# Swapping antibody side chains against a biotin carboxyl carrier protein

The surface covered by this antibody consisted mainly of two stretches of strand and loop, where charged and polar side chains mixed with valines and a methionine. It belonged to the biotin carboxyl carrier protein subunit of acetyl-CoA carboxylase from Gammaproteobacteria. Every structure and binding outcome described here came from computational prediction, not from measurement.

Target sequence: HRTHHVASHQADASSGTVKAPMDGAIVEVRVQAGEHVSKGQLLLVLEAMKMEQPLTAGIDGIIKHVRVMAGDQVRNRQVLLEIE

Starting antibody Fv: VH: DVQLQESGPSLVKPSQTLSLTCSVTGDSIKNRLWSWIRKFPGNRLEYMGFVNSNGRTYYNPSLKSRISITRDTSKNQYYLDLNSVTTEDTATYYCANNPLAYWGQGTLVTVSA VL: DIVLTQSPATLSVTPGNSVSLSCRASQSIEDLLHWYQQKSHESPRLLIKYADQLMSGIPSRFSGSGSGTDFTLSINSVETEDFGMYFCQQSYDAPWTFGGGTKLEIK

Predicted starting complex, target first:
Amino acid sequence: HRTHHVASHQADASSGTVKAPMDGAIVEVRVQAGEHVSKGQLLLVLEAMKMEQPLTAGIDGIIKHVRVMAGDQVRNRQVLLEIE
Amino acid sequence: DVQLQESGPSLVKPSQTLSLTCSVTGDSIKNRLWSWIRKFPGNRLEYMGFVNSNGRTYYNPSLKSRISITRDTSKNQYYLDLNSVTTEDTATYYCANNPLAYWGQGTLVTVSA
Amino acid sequence: DIVLTQSPATLSVTPGNSVSLSCRASQSIEDLLHWYQQKSHESPRLLIKYADQLMSGIPSRFSGSGSGTDFTLSINSVETEDFGMYFCQQSYDAPWTFGGGTKLEIK
């Protein structure tokens, strides 16, 4: 851990944006706005090519915007939810 | 399909704790977020809070530390406790799933001396 | 908290006519606005999610529009079964909040 420019490290920080890694259907959403999550926590499950794909948090934070519900069809790179 | 049913007393005295149960059928409560909402006389709705799949909770700050939401996964039930009630807590209480697509029937709780 | 202001408070309509119900947010909530119907002695029913996405089983005479701060629920050719309360709800920021409701009643 080296810190001499806190602002410059923030420019490289994960936005906390969780995007679909491929086209598919949302099977399960396990979080809601206002919830605190930890890095690695399961957030939602996407079904693609008949396989379930768990999507996990990339950072600690608070769930801000959840843009999908179970049953929704999503496209590759679609924003699914945001962590702050 | 998922069904939710509230149960508990219809009358609670001021300063007591209001305790309600939501019984869920058709899904395991371990897998989803489960909410409590109340509707006051005059049709104002208030989102009270939820318990998530890990057993963690979120509470509306308007209820401060008076609210507790817990669950018992072996009974497939989750619960609302609201402490130190006043007549202003008189409302119809609903349990619901996330994203509030399935709601229970609601139970009217009156807070009166 | 984000305040949702619904107008009008009461809307009287003759069946067969069309109506629009308004919901205005105190700040931008993007499209994270949902509409519910509640008839007498029933629980709220989710009609439209994310401003304009009609839920399965809801008649196509219902539609939603808007983004940011101004949202509209439209009912084309109101039927007698449509009378009741309508609420908007935002899921943009915690705590989730509801509008004060619009009562749709027969003229």
């Amino acid at each position: 851990h080296r810190t001499h420019h806190v602002a410059s490290h923030q420019a490289d920080a994960s936005s906390g944006t969780v995007k679909a890694p491929m086209d598919g259907a949302i099977v399960e959403v396990r979080v809601q706005a206002g919830e605190h999550v930890s890095k690695g926590q399961l957030l939602l499950v996407l079904e693609a090519m008949k396989m379930e794909q768990p999507l996990t948090a990339g950072i600690d934070g608070i769930i801000k915007h959840v843009r999908v519900m179970a049953g929704d069809q999503v496209r590759n790179r679609q924003v699914l939810l945001e962590i702050e | 399909d998922v069904q939710l049913q509230e149960s508990g007393p219809s009358l609670v005295k001021p300063s007591q704790t209001l305790s309600l149960t939501c019984s869920v059928t058709g899904d395991s409560i371990k897998n989803r977020l489960w909410s409590w909402i109340r509707k006051f006389p005059g049709n104002r709705l208030e989102y009270m809070g939820f318990v998530n799949s890990n057993g963690r909770t979120y509470y509306n700050p308007s209820l401060k530390s008076r609210i507790s939401i817990t669950r018992d996964t072996s009974k497939n039930q989750y619960y609302l406790d609201l402490n130190s009630v006043t007549t202003e807590d008189t409302a119809t209480y609903y349990c619901a799933n996330n994203p509030l697509a399935y709601w229970g029937q609601g139970t009217l709780v009156t807070v009166s001396a | 908290d984000i305040v949702l202001t619904q107008s009008p408070a009461t809307l009287s309509v003759t069946p067969g006519n069309s109506v629009s119900l308004s919901c205005r947010a105190s700040q931008s909530i993007e499209d994270l606005l949902h509409w519910y119907q509640q008839k007498s002695h029933e629980s709220p029913r989710l009609l439209i999610k994310y401003a304009d996405q009609l839920m399965s089983g809801i008649p196509s005479r219902f539609s939603g529009s808007g983004s940011g701060t101004d949202f509209t629920l439209s009912i084309n050719s109101v039927e007698t079964e449509d009378f009741g309360m309508y609420f908007c709800q935002q899921s943009y920021d915690a705590p989730w909040t509801f509008g004060g409701g619009t009562k749709l009643e027969i003229k």

H: and L: mark the antibody's heavy and light chains, and residues without a prefix belong to the target. Numbering is sequential along each chain. At the start, the heavy chain mainly covered Arg30 to Glu35, and the light chain mainly Lys64 to Asp72. Each step was built on the running best and compared with it.

## Step 1: The three heavy-chain loops

The swaps were H:Leu33 to Gly, H:Ser53 to Gln and H:Asn98 to Phe. The leucine had packed against Arg30, Val31 and Gln32, while the serine had grazed Arg30 and the asparagine Val31 and Gln32.

In silico, these swaps lowered affinity, and they were dropped. The variant could not be placed confidently on the target. Glycine may have left a hollow, or phenylalanine may have crowded its neighbours.

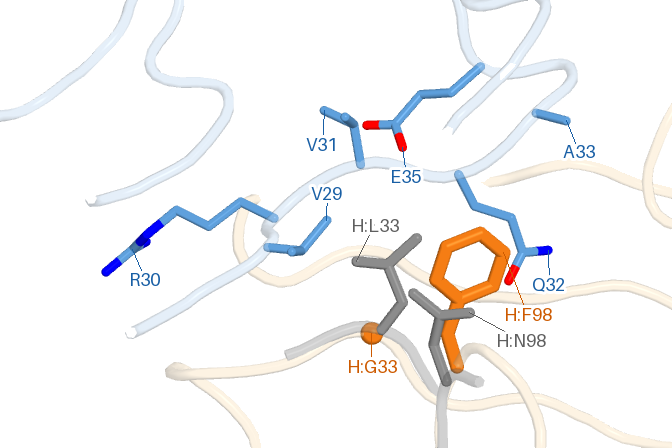
H:Leu33 to Gly and H:Asn98 to Phe, laid onto the earlier pose near Arg30, Val31 and Gln32, with old side chains gray, new ones orange and target residues blue. Throughout, dashed lines are the polar contacts of just the one model drawn; the text goes by what most predictions agree on, which may be fewer bonds.

## Step 2: A leucine and two acids

H:Leu33 to Asn came with L:Glu30 to Gly and L:Asp93 to Asn. The leucine had covered Arg30 through Gln32, and the acids had formed salt bridges with Arg67 and Lys64, respectively.

With the running best as the baseline, predicted affinity fell, so the swaps were discarded. No reliable pose emerged. Lost charge pairing or lost hydrophobic packing could each have been responsible.

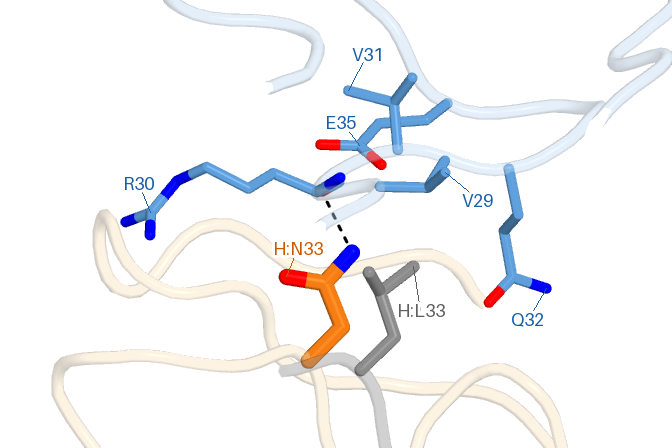
H:Leu33 to Asn beside Arg30, Val31 and Gln32.

## Step 3: An aromatic ring on each chain

This step combined H:Phe50 to Ser with L:Tyr50 to Asp. The phenylalanine had rested on Gln32 and Glu35. The tyrosine had lain along Arg67, Val68 and Met69, hydrogen-bonding to the Val68 backbone.

The pair amounted to a predicted downgrade to binding and was not kept. The binding position became uncertain, plausibly because small polar side chains could not replace the broad packing surfaces of the rings.

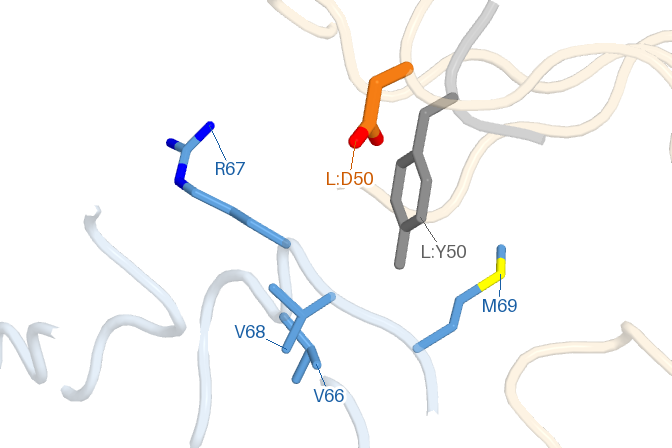
L:Tyr50 to Asp beside Arg67, Val68 and Met69.

## Step 4: Around Met69 and His65

The swaps were H:Pro99 to Met, L:Tyr50 to Val and L:Tyr92 to Gln. The proline had touched Met69, L:Tyr50 had spanned Arg67 through Met69, and L:Tyr92 had packed on His65.

With these swaps, the modelled binder held the target less firmly, and the running best stood. There was no trustworthy pose to inspect. Valine lacks tyrosine's reach and hydroxyl, which may have mattered, although the other swaps could also have contributed.

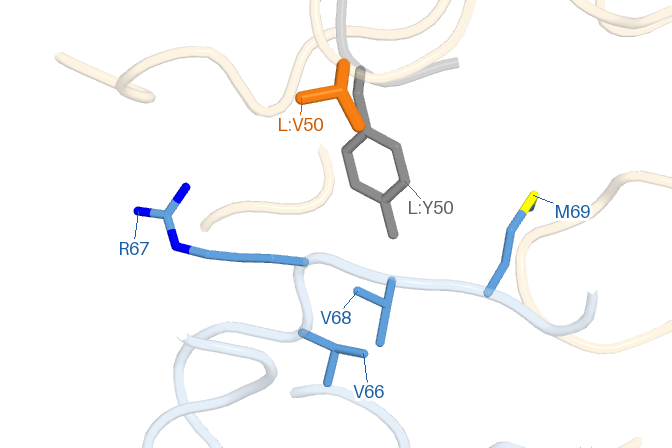
L:Tyr50 to Val next to Val66 through Met69.

## Step 5: A framework lysine

L:Lys49 to Met was made alone. The lysine had packed against Met69 and formed a salt bridge with Asp72.

This swap was worth a look because it impaired predicted binding by itself. It gave no confident placement and was dropped. Methionine keeps a long, flexible chain but has no charge, so the missing partner for Asp72 was the likely cause.

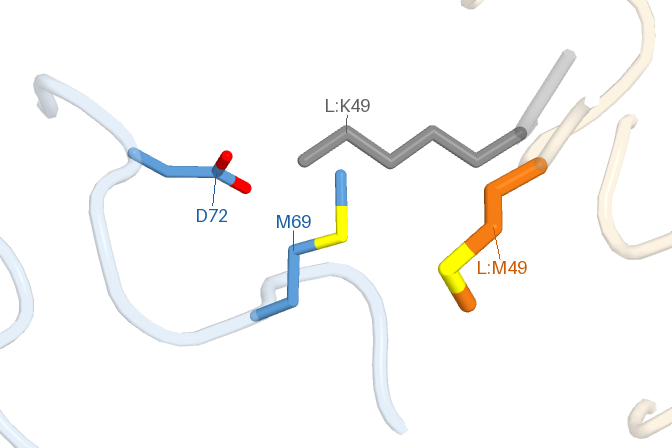
L:Lys49 to Met with Met69 and Asp72.

## Step 6: Heavy-chain position 50

H:Phe50 to Val replaced the ring that had packed on Gln32 and Glu35.

In silico, affinity stayed about the same, and the starting design remained the running best. The pose was uncertain, so this was only weak evidence that a smaller hydrophobic residue could serve here. It did hint that the tyrosine swap had mattered more in step 3, although serine and valine are not equivalent.

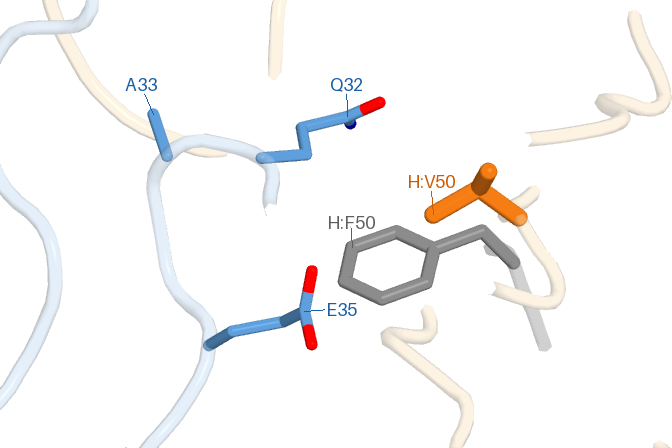
H:Phe50 to Val near Gln32, Ala33 and Glu35.

## Step 7: CDR-H3 and a light-chain neighbour

H:Asn98 to Gln, H:Pro99 to Ser and L:His34 to Tyr came together. The asparagine had only brushed Val31 and Gln32. The proline had packed on Met69, which the histidine had just reached.

Against the running best, predicted affinity rose greatly, and all three swaps were carried forward. H:Gln98 hydrogen-bonded to the backbone of Val29 and Val31, while H:Ser99 and L:Tyr34 packed on Met69. Elsewhere, H:Asn52 and L:Tyr50 gained bonds to the target backbone, though H:Leu33 and L:Leu32 lost some packing. Glutamine's extra methylene may have brought its amide within reach of the backbone, but no swap could be credited alone.

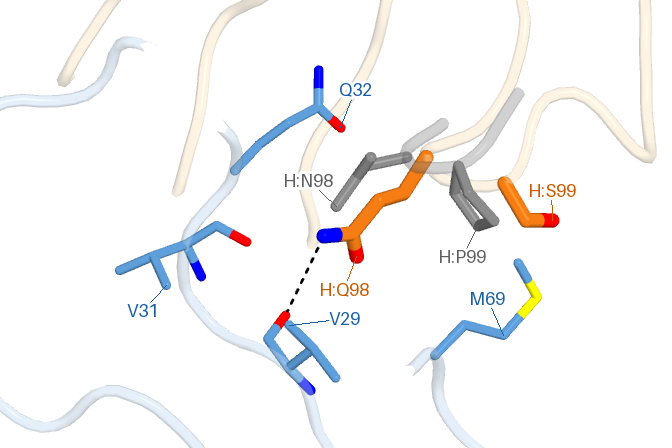
H:Asn98 to Gln and H:Pro99 to Ser with Val29, Val31, Gln32 and Met69.

## Step 8: CDR-H1 and CDR-L3

The swaps were H:Ser28 to Leu, H:Arg32 to Asn and L:Ala94 to Ser. Neither heavy-chain residue had touched the target consistently, while the alanine had packed on Ala33.

The set was a large predicted downgrade and was discarded. The model found no dependable pose. A hydroxyl may have suited the small nonpolar Ala33 contact poorly, but the contacts did not explain so large a fall.

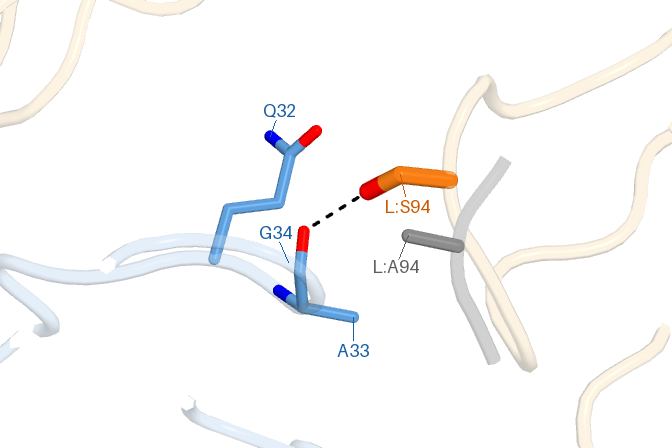
L:Ala94 to Ser beside Gln32, Ala33 and Gly34.

## Step 9: Positions on both target stretches

This step made H:Gln98 to Asn, L:Leu32 to Phe and L:Trp96 to Leu. The glutamine had bonded to the Val29 and Val31 backbone, the leucine had packed on Arg67, and the tryptophan on Gln32.

With these swaps, the binder was predicted to hold less firmly, and none was kept. H:Asn98 bonded to Val29 and, through its own backbone, to Gln32, but lost Val31. L:Phe32 spread over His65 through Arg67, L:Leu96 still met Gln32, and H:Arg32 gained a salt bridge with Glu28. These additions apparently did not offset the lost backbone bonds, which also included those from H:Asn52 to Arg30 and L:Tyr50 to Met69.

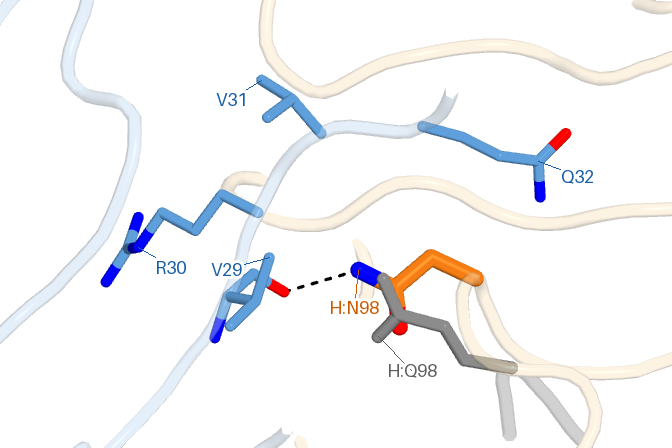
H:Gln98 to Asn along Val29 through Gln32.

## Step 10: CDR-H1, CDR-H2 and CDR-L3

The swaps were H:Arg32 to Asn, H:Asn54 to Leu and L:Trp96 to Tyr. Only the tryptophan had made a steady contact, with Gln32.

The combination improved predicted binding and became the running best. L:Tyr96 kept the Gln32 packing and added a hydrogen bond to the Ala33 backbone. H:Leu54 reached Gln41, H:Asn32 grazed Glu28 through Arg30, and H:Leu33 regained Arg30 and Val31. H:Gln98 lost its bond to Val29 but kept Val31.

Tyrosine's pairing of ring and hydroxyl and the new leucine contact were both plausible contributors. The result also suggested that H:Asn32 alone had not caused the fall in step 8.

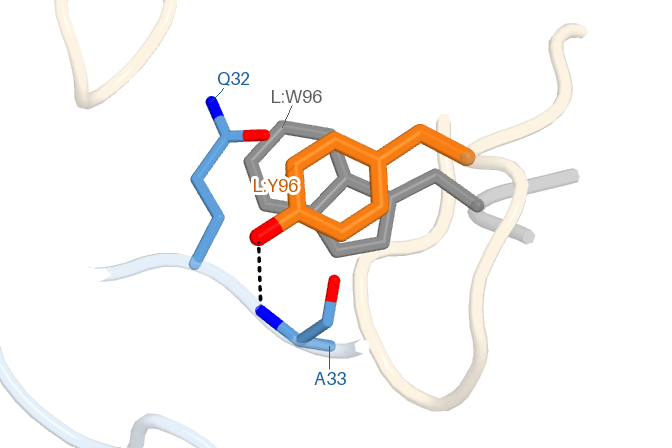
L:Trp96 to Tyr against Gln32 and Ala33.

## Step 11: Around Gln32 and Ala33

H:Leu100 to His accompanied L:Ala94 to His and L:Tyr96 to Arg. The leucine had skimmed Gln32, and the alanine Ala33 and Gly34. The tyrosine had packed on Gln32 and bonded to the Ala33 backbone.

In silico, affinity fell sharply, and the swaps were dropped. L:Arg96 hydrogen-bonded to Gln32 but reproduced neither of the tyrosine's contacts, and neither histidine engaged the target appreciably. H:Ser35 lost its bond to Gln32, and H:Gln98 its bonds to Val31 and Gln32. The swaps probably disturbed this polar network more than new H:Tyr58 contacts with Glu35 and His36 could repay.

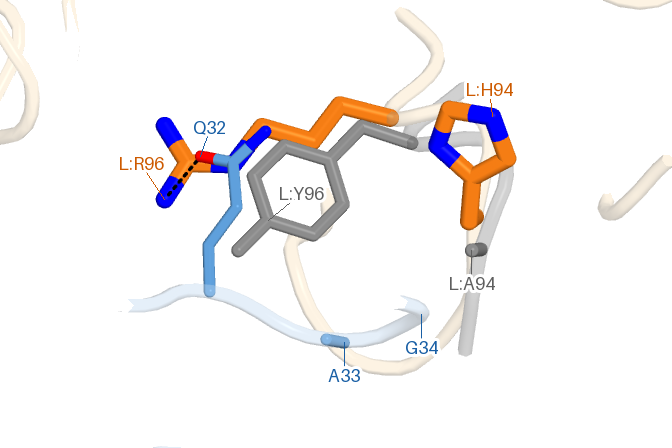
L:Tyr96 to Arg and L:Ala94 to His near Gln32, Ala33 and Gly34.

## Step 12: Light-chain positions 34 and 93

L:Tyr34 to His restored the starting residue, alongside L:Asp93 to Glu. The tyrosine had packed on Met69, while the aspartate by now only grazed Lys64.

Relative to the running best, predicted affinity rose, and both swaps were kept. L:His34 touched Met69 lightly, and L:Glu93 brushed Ala33. L:Tyr50 exchanged its bond to the Met69 backbone for one to Val66. These shifts did not clearly explain the gain, but L:Tyr34 was evidently dispensable in this setting.

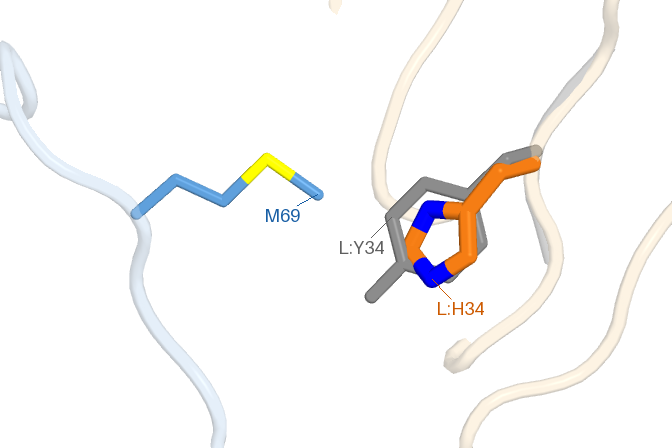
L:Tyr34 to His beside Met69.

## Step 13: Light-chain position 32

L:Leu32 to Val shortened a side chain that had packed on His65.

This was a large predicted downgrade, with no convincing pose, and the leucine stayed. Valine is shorter and branches closer to the backbone, so it may have left a gap or altered the loop. The larger phenylalanine had not rescued step 9, so size alone was no clear guide.

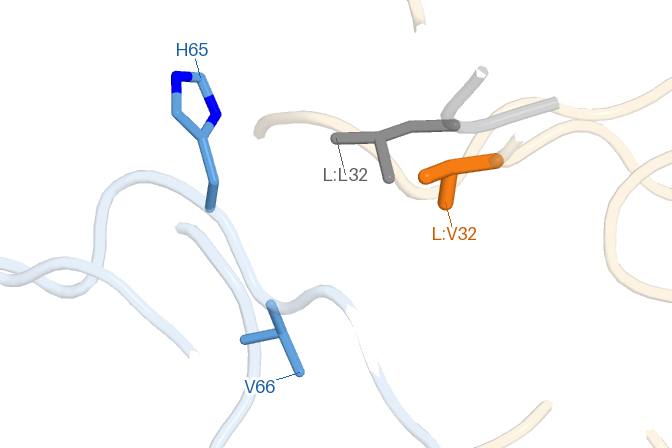
L:Leu32 to Val near His65 and Val66.

## Step 14: Heavy-chain position 58

H:Tyr58 to Gly removed a ring that had only skimmed Gly34.

With this swap, the modelled binder held the target more firmly, making it the running best. The glycine made no lasting contact. L:His34 now packed on Met69, while H:Phe50 lost Gln32. Removing a bulky, little-used ring may have let the antibody settle differently, though the contacts left the cause open.

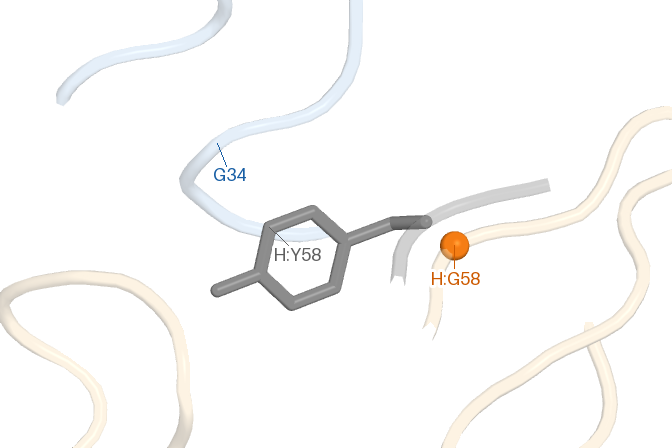
H:Tyr58 to Gly near Gly34.

## Step 15: Heavy-chain position 52

H:Asn52 to Arg replaced a residue that had packed against Glu35 and hydrogen-bonded to it.

The swap severely impaired predicted binding and was discarded. Arginine formed a salt bridge with Glu35 and packed on it and on Val31, and other residues gained contacts too. However, H:Leu54 lost Gln41, and H:Gln98 lost its bonds to Val31 and Gln32. The longer side chain probably shifted the heavy chain, at a cost that outweighed the charge pair.

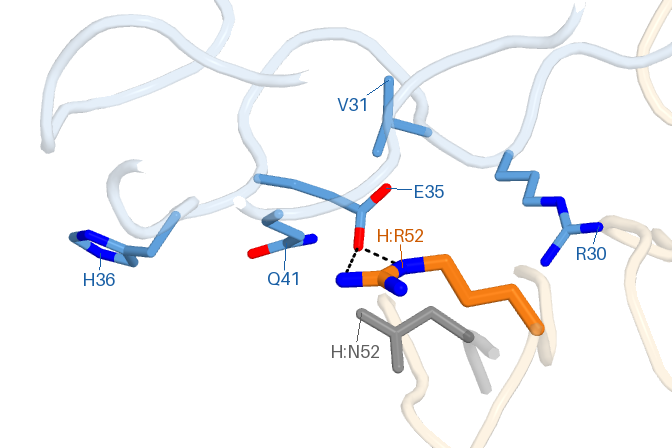
H:Asn52 to Arg among Val31, Glu35 and Gln41.

## What this target wants from a binder

The design from step 14 was the overall best, with a confidently modelled interface and far better predicted binding than the start. It carried the new residues H:Asn32, H:Leu54, H:Gly58, H:Gln98, H:Ser99, L:Glu93 and L:Tyr96.

Final sequence: VH: DVQLQESGPSLVKPSQTLSLTCSVTGDSIKNNLWSWIRKFPGNRLEYMGFVNSLGRTGYNPSLKSRISITRDTSKNQYYLDLNSVTTEDTATYYCANQSLAYWGQGTLVTVSA VL: DIVLTQSPATLSVTPGNSVSLSCRASQSIEDLLHWYQQKSHESPRLLIKYADQLMSGIPSRFSGSGSGTDFTLSINSVETEDFGMYFCQQSYEAPYTFGGGTKLEIK

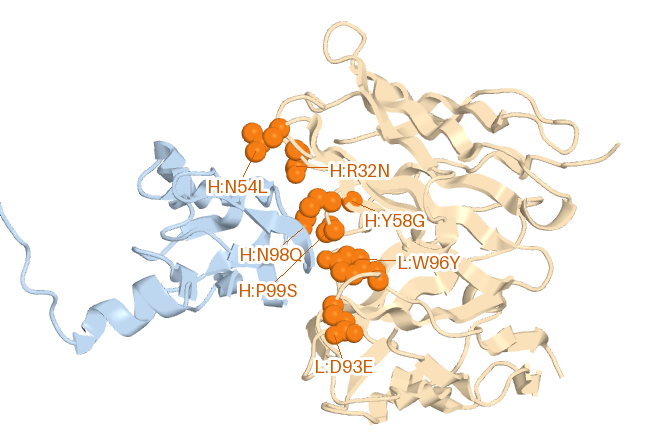
The whole final complex, with the target pale blue, the binder pale orange and side chains that differ from the start as orange spheres.

Along Val29 to Glu35, the predictions favored neutral hydrogen-bonding partners supported by hydrophobic packing. H:Gln98 bonded to the Val31 backbone and L:Tyr96 to that of Ala33, while H:Ser35 and H:Tyr47 bonded to Gln32. A compact amide at H:52 suited Glu35. Leucines at H:33 and H:54 covered Arg30 through Gln32 and Gln41, respectively.

Along His65 to Asp72, they favored leucine at L:32 against His65 and a positive charge at L:49 for Asp72, both supported by single swaps. L:Tyr50 lay along Arg67 through Met69, L:Tyr92 met His65, and L:Glu30 paired with Arg67, although these were only tested in combinations. H:Ser99, L:His34 and L:Leu46 also packed around Met69.

The predictions argued against neutralizing L:Lys49, shortening L:Leu32 or keeping the tyrosine at H:58. Above all, they disfavored adding arginine or other new contacts at the expense of the hydrogen bonds around Val31 and Gln32.